# Editing a minibinder against an imm11 family protein

The target, an imm11 family protein from Selenomonas (possibly a single domain of it): MSAFYILFAETCVEDYVAQGPEIETIRAACATDAWQFLSREPLHVPLAEDSGTLFPDFLMAGNGTIPLASPRMTAALTAAGVKDYDLWRQPVYLEDAELGISERYELILPPAIQALDTARSTYQERTYDHHVIRTATDIVIDPAAVGRLQYFRLRDVTNTELIITEHLKEALTAARLENVHFSALKDQEV

The starting minibinder, 83 residues long: KNLTPEERKEFVRESVRGVALVFIEDEEDYPTDEEIDELVSDFLKKYEENGGFISEEDIRAIYEAVGVEISDKAVKVLYNLLK

Structure prediction before any mutation:
């Protein structure tokens, strides 16, 4: 039992659909605040030529950096109390024109916050003038910095992990979603 | 999207930072804040010279002039973001 979990999807499953190169357009925007300047209009992304055929509830596109959720998964997030106000939510249709397929997903990028417990985590750090970037090998979350958020990522940490609360992990588990996985994080000492 | 000049500068800067974060494997190859500022300045200048666009060739030339390496894949991503 842990207070926080890493949320992830398997990315090398042959049977699962794979996105074509058009998804890469937003990859860099997901890594920073560039997304704030982008249109929220639906994106239409052809499947890759060698794509599988199965549409799971969760995909990590763009080499594991772009979280795409099915309608079932976004409904579960909302039901568990995940709010829209900081979230990048944008429709993404995964398409195969020859087969007449258009499956709706949503990009669900959470807020990036300074929640790494630097006293208890293991990481390498590099300073560029006044800018610090960390690569964490052992993540411990500072719960005070998380506040009431249930779904977040770490600002200025290269691992780009998606982190959720135990409450959200339990809610997603109960929704019986395909390709939704969790890895427990070490708790801060009580 | 219609951006003010200040918003376009911020968008260009964040896009350049994002490309670096995603495509640079070795941290020592990550551009400094000063190199990023120079890239952004050159992009905005080229945008004005071209009458409102930047090509993939322009992106590559600007990176080469500043002395920051960029892959073909990263050039395409940055072009698609900025255009």
């Amino acid at each position: 039992m842990s207070a926080f979990y890493i949320l992830f999807a398997e990315t090398c499953v042959e049977d699962y659909v794979a996105q074509g190169p058009e998804i890469e357009t937003i990859r860099a925007a997901c890594a920073t605040d560039a997304w704030q300047f982008l249109s929220r209009e639906p994106l239409h992304v052809p499947l890759a030529e060698d794509s599988g055929t199965l549409f799971p509830d969760f995909l990590m596109a763009g080499n594991g950096t772009i979280p795409l959720a099915s309608p079932r998964m976004t409904a579960a997030l909302t039901a568990a109390g995940v709010k829209d106000y900081d979230l990048w939510r944008q429709p993404v249709y995964l398409e195969d024109a020859e087969l007449g397929i258009s499956e709706r997903y949503e990009l669900i990028l959470p807020p990036a916050i300074q929640a790494l417990d630097t006293a208890r985590s293991t990481y390498q750090e590099r300073t560029y003038d006044h800018h610090v970037i960390r690569t964490a090998t052992d993540i411990v979350i500072d719960p005070a910095a998380v506040g009431r958020l249930q779904y977040f990522r770490l600002r200025d940490v290269t691992n780009t992990e998606l982190i959720i609360t135990e409450h959200l992990k339990e809610a997603l588990t109960a929704a019986r979603l395909e390709n939704v996985h969790f890895s427990a994080l070490k708790d801060q000492e009580v | 999207k219609n951006l003010t000049p200040e918003e376009r500068k911020e968008f260009v800067r964040e896009s350049v930072r994002g490309v670096a974060l995603v495509f640079i494997e070795d941290e020592e190859d990550y551009p400094t804040d000063e190199e990023i500022d120079e890239l952004v300045s050159d992009f905005l200048k080229k945008y004005e010279e071209n009458g409102g666009f930047i090509s993939e060739e322009d992106i590559r030339a600007i990176y080469e002039a500043v002395g920051v390496e960029i892959s073909d894949k990263a050039v395409k991503v940055l072009y698609n973001l900025l255009k």

The target site had a mostly helical stretch from Pro21 to Leu38 and a strand-and-loop segment from Arg126 to Ile133. The binder's helix 1 ran from target Phe37 past Thr32 to Ala28, and its helix 4 lay against target Glu24 and Thr25. The loop after helix 1 reached target Tyr128.

None of these binders was made or assayed, so every structure and outcome is a prediction. Each candidate was built from, and compared with, the best design so far, called the working design. Edits always refer to binder residues.

## V22L

Binder Val22, in helix 1, rested against target Arg27 and Ala28. With leucine there, the candidate was predicted to bind worse and was dropped. It could not be placed reliably on the target, so crowding by the longer side chain is only a guess.

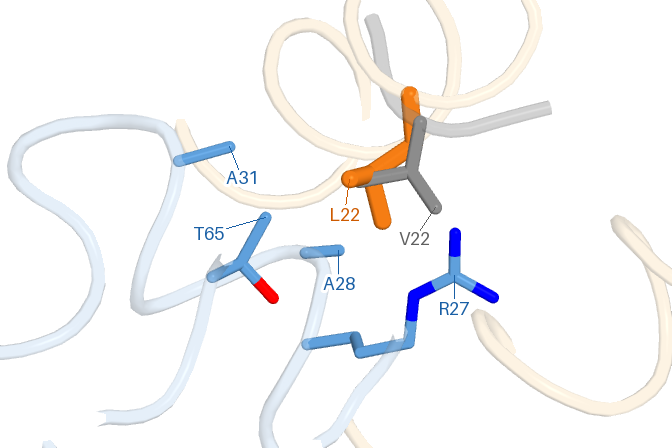
V22L near target Arg27, Ala28, Ala31 and Thr65, with the old side chain gray, the new one orange and target residues blue. Only one of the repeated predictions is pictured each time, with dashes for its possible hydrogen bonds; the description keeps to bonds found in a majority of the models.

## E7M

Binder Glu7, in helix 1, lay against target Phe37. Methionine was inferior by the score, and glutamate stayed. Methionine often suits aromatic neighbors, but the modelled complex was too uncertain to explain the loss.

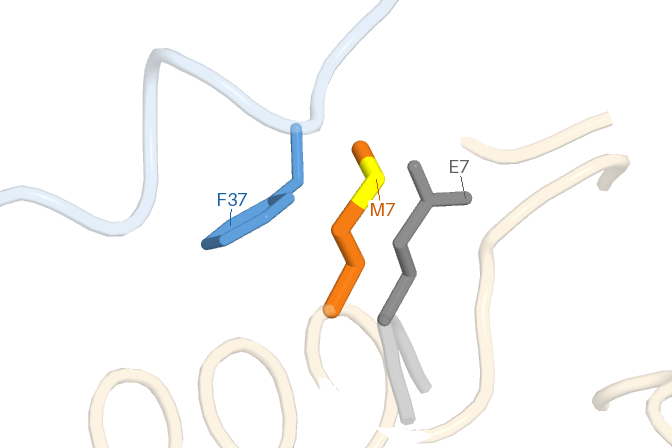
E7M beside target Phe37.

## G18Y + F23K

In helix 1, binder Gly18 grazed target Ala28, Ala31 and Thr32, while binder Phe23 just reached target Glu24. The pair was expected to hurt badly and was discarded. No dependable binding geometry emerged, and this candidate alone could not separate the two edits.

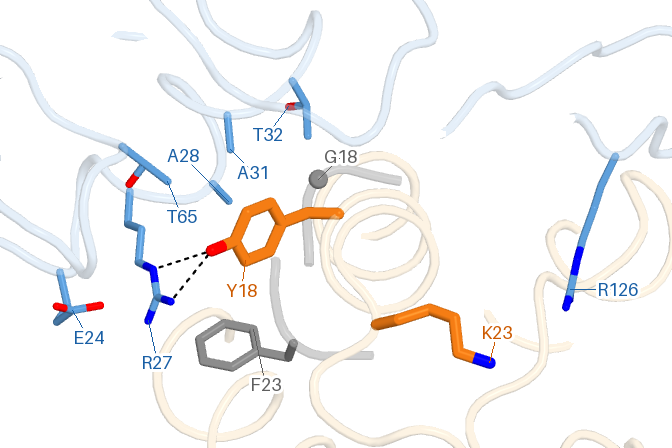
G18Y + F23K among target residues including Glu24, Ala28, Ala31 and Thr32.

## Y30W

Binder Tyr30, in the loop after helix 1, leaned on target Tyr128. With tryptophan the modelled interface improved greatly, and this became the working design.

Trp30 kept the same partner. Elsewhere, binder Arg17 gained contact with target Tyr128 and His131, including a hydrogen bond to the histidine, while binder Leu21 left target Ala31. The broader indole ring may have seated the binder better against the strand-and-loop segment.

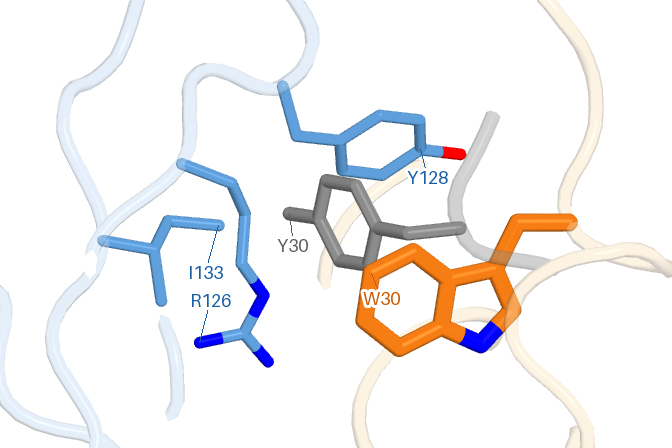
Y30W with target Arg126, Tyr128 and Ile133.

## E14D

Binder Glu14, in helix 1, touched target Thr32, Asp33 and Ala34 and hydrogen-bonded to the backbone of that aspartate, despite the nearby negative charges of target Asp33 and Asp129. The shorter acid was predicted to bind worse and was not kept.

Asp14 retained a backbone hydrogen bond to target Thr32 but lost its contacts with target Asp33. Glutamate's extra reach was probably worth more than relief from repulsion.

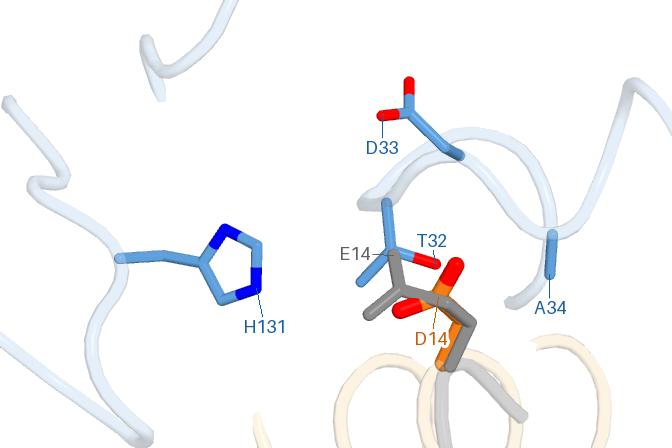
E14D with target Thr32, Asp33, Ala34 and His131.

## G18Y

Binder Gly18, lightly touching target Ala28, Ala31 and Thr32, was now edited alone. The candidate was far inferior by the score, so glycine stayed. No trustworthy placement was found, but a large ring plausibly could not fit where the two proteins approached so closely.

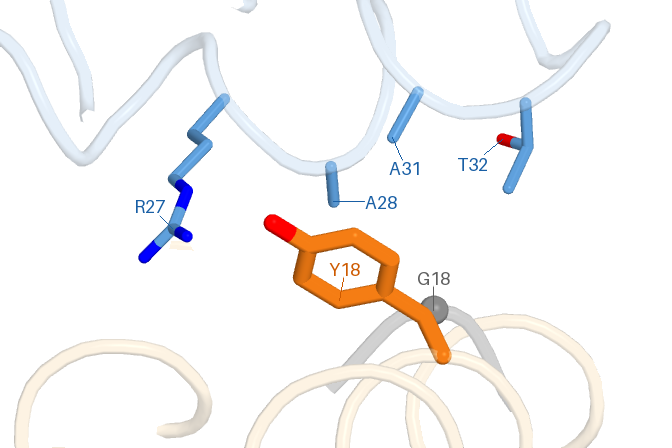
G18Y facing target Arg27, Ala28, Ala31 and Thr32.

## V77L

Binder Val77, in helix 4, contacted target Glu24. The modelled interface deteriorated sharply with leucine, and valine was retained.

Leu77 added contact with target Ala28, but binder Lys73, Asn80 and Leu81 lost target Glu24, Thr25 and Leu38, respectively. The longer side chain may have propped the helix away from the surface.

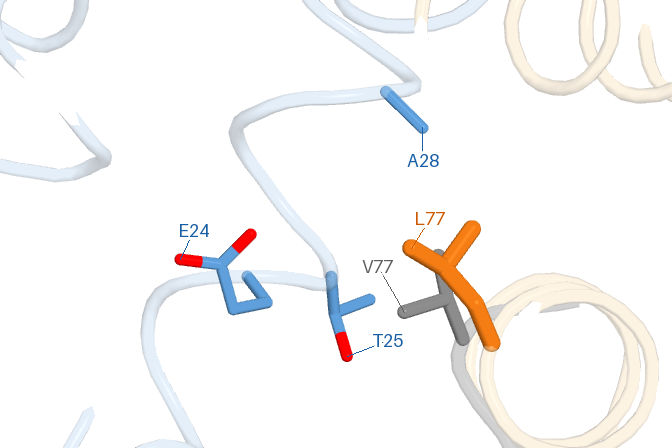
V77L with target Glu24, Thr25 and Ala28.

## G18I

Isoleucine was next to replace binder Gly18, opposite target Ala28, Ala31 and Thr32. It was predicted to bind much worse and was set aside.

Ile18 did meet target Ala28 and Thr32, but binder Glu7 and Glu10 lost target Phe37, and binder Phe11 lost target Ala34. Added bulk seems to have levered the early part of helix 1 away, consistent with the tyrosine result.

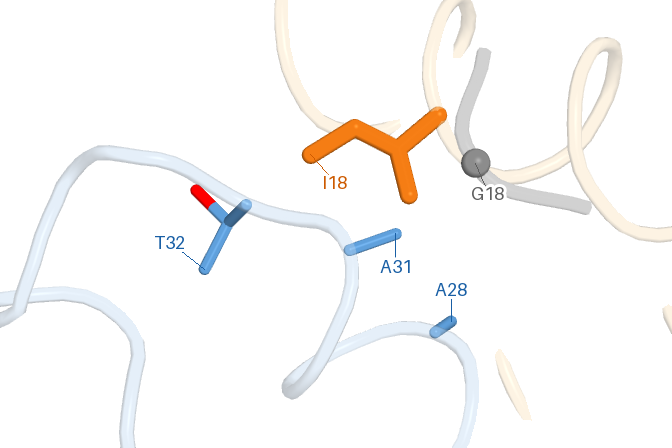
G18I facing target Ala28, Ala31 and Thr32.

## E27Y + D33Y

Binder Glu27, in a loop, formed a salt bridge with target Arg126. The binder's own Asp33, in helix 2, hydrogen-bonded to the backbone of target Asp129, close to its like charge. The two tyrosines were expected to hurt severely, and neither was kept. Losing those polar links may have mattered, though the complex was too uncertain to confirm this.

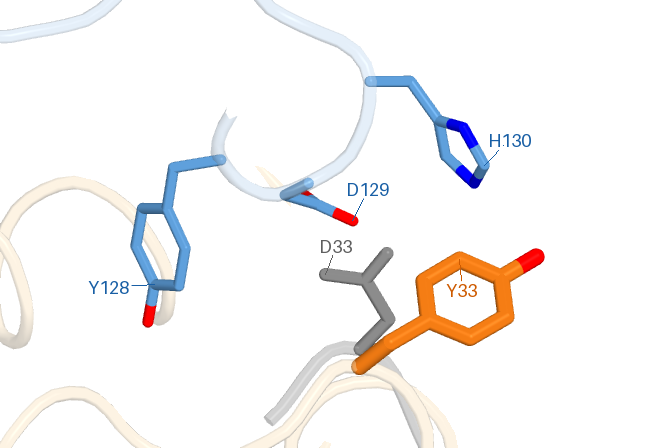
D33Y laid onto the earlier design's pose, with target Tyr128, Asp129 and His130.

## K1R + E14L

Binder Lys1, at the chain's start, had no stable partner in the working design, while binder Glu14 engaged target Thr32, Asp33 and Ala34. This candidate was much inferior by the score and went no further.

Arg1 only brushed target Phe37. Leu14 reached that ring too, but could not hydrogen-bond to the backbone of target Asp33. Despite some new contacts elsewhere, binder Arg17 and Pro31 lost hydrogen bonds to target His131 and Tyr128, respectively. Together with E14D, this suggests that glutamate supported a polar network, although E14L was never tried alone.

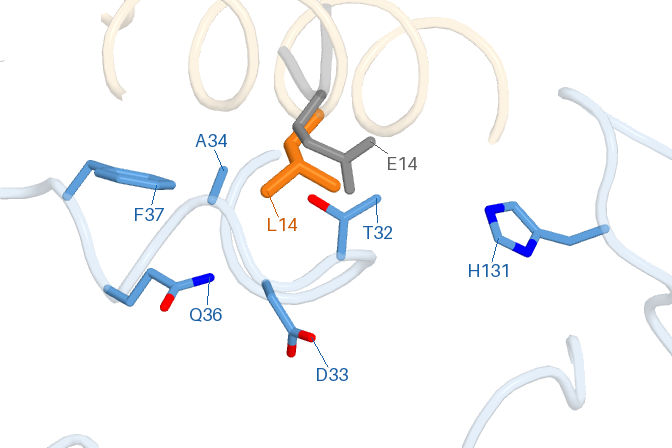
E14L with target residues including Thr32, Asp33, Ala34 and Phe37.

## G18Y + P31R

Binder Gly18 skimmed target Ala28, Ala31 and Thr32, and the backbone of binder Pro31, in the loop, hydrogen-bonded to target Tyr128. Predicted binding fell steeply, leaving the working design unchanged. The model gave no reliable arrangement, and since G18Y was already damaging alone, little could be learned about Arg31.

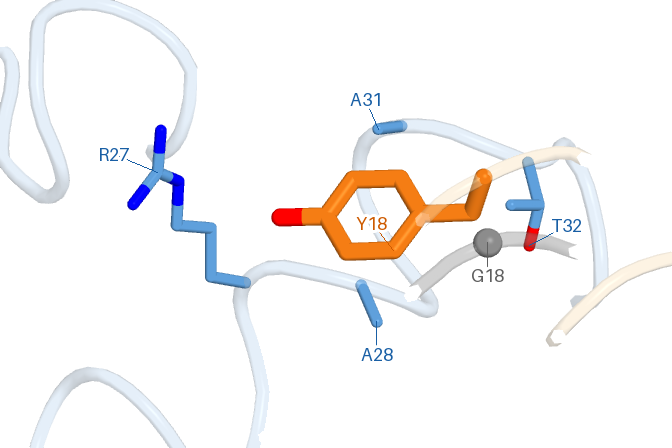
G18Y from this pair, with target Arg27, Ala28, Ala31 and Thr32.

## R17Q

From helix 1, binder Arg17 touched target Thr32 and Tyr128, formed a salt bridge with target Asp129 and hydrogen-bonded to target His131. The modelled interface deteriorated greatly with glutamine, so arginine stayed.

Gln17 only grazed target Thr32, and binder Leu21 and Ile36 lost target Tyr128. Arginine's length and charge apparently tied the two parts of the site together.

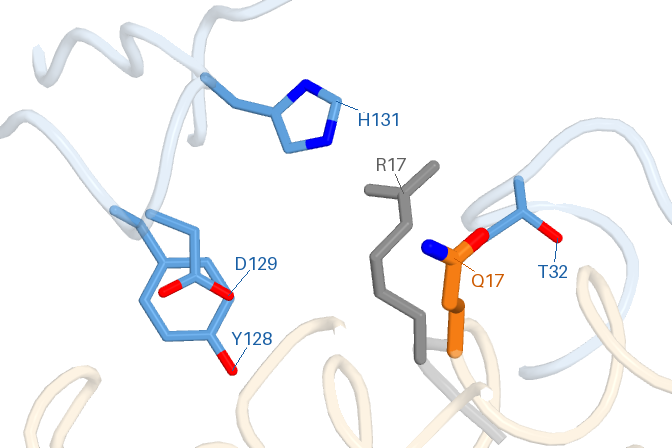
R17Q with target Thr32, Tyr128, Asp129 and His131.

## K73E

Binder Lys73, in helix 4, rested against target Glu24. The charge reversal was predicted to bind better and entered the working design.

Glu73 now sat near another acid, so local chemistry did not explain the gain. Binder Arg13, Leu21 and Val22 picked up target Asp129, Ala31 and Ala28, respectively, while binder Leu81 lost target Leu38. A shift in seating may have favored helix 1.

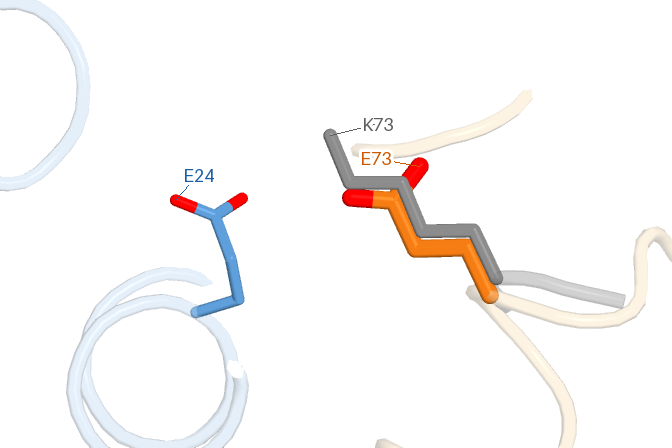
K73E beside target Glu24.

## E27D

Binder Glu27 reached from its loop to pair with target Arg126. Aspartate was inferior by the score and was not adopted.

Asp27 kept the salt bridge and added a hydrogen bond to target Tyr128, but binder Arg17 lost its packing with that tyrosine, as did binder Arg13 with target Asp129. The shorter link may have drawn the loop inward at the expense of helix 1.

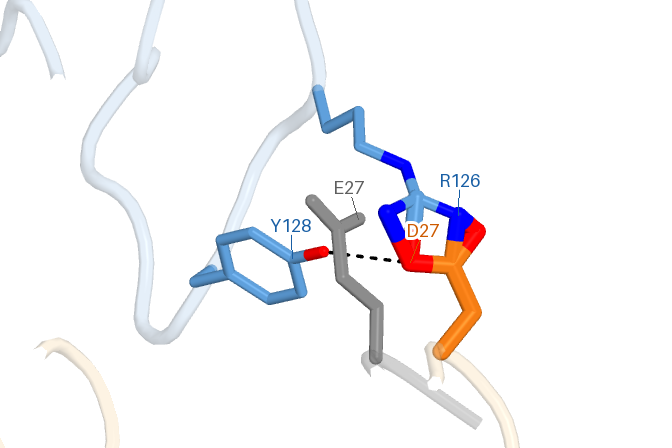
E27D with target Arg126 and Tyr128.

## F11L + E69D

Binder Phe11, in helix 1, nestled against target Ala34, Phe37 and Leu38, while binder Glu69, in a loop, had no lasting target contact. The pair was expected to help, and both edits were carried forward.

Leu11 touched only target Phe37, and Asp69 stayed off the interface. Binder Glu10 gained a hydrogen bond to target Gln36, and binder Leu81 met target Ala29. The smaller leucine may have let its neighbors settle, but neither edit was tested alone.

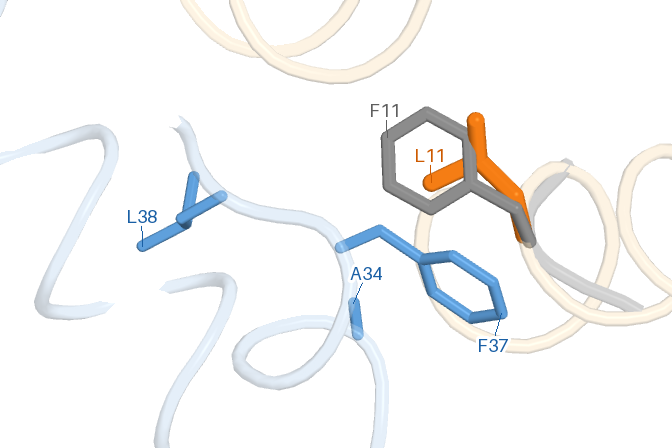
F11L with target Ala34, Phe37 and Leu38.

## The final design

The best design overall carried F11L + Y30W + E69D + K73E and was predicted to bind far better than the start, with a confidently modelled interface.

Its sequence: KNLTPEERKELVRESVRGVALVFIEDEEDWPTDEEIDELVSDFLKKYEENGGFISEEDIRAIYEAVGVDISDEAVKVLYNLLK

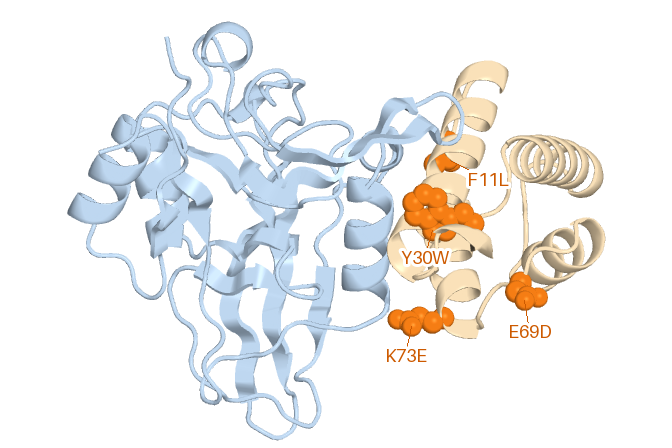
The final complex, with the target pale blue, the binder pale orange and side chains that differ from the start as orange spheres.

## What this target wants from a binder

The predictions favored a binder that held both parts of the site. Against target Tyr128 and Ile133, they preferred a large aromatic, tryptophan, at binder position 30. Position 17 called for a long, positive arginine reaching target Asp129 and His131. Glutamate did better than aspartate at position 14, by the backbone of target Asp33, and at position 27, by target Arg126.

Along the helical stretch, the predictions favored small binder residues: glycine at 18 and valine at 22 and 77. They also favored Leu11 against target Phe37, at least together with binder Asp69, and binder Glu73 for reasons the contacts left unclear.

They argued against adding bulk at those close approaches and against shortening or removing the long polar links. In these models, a new local contact often came at the cost of contacts elsewhere.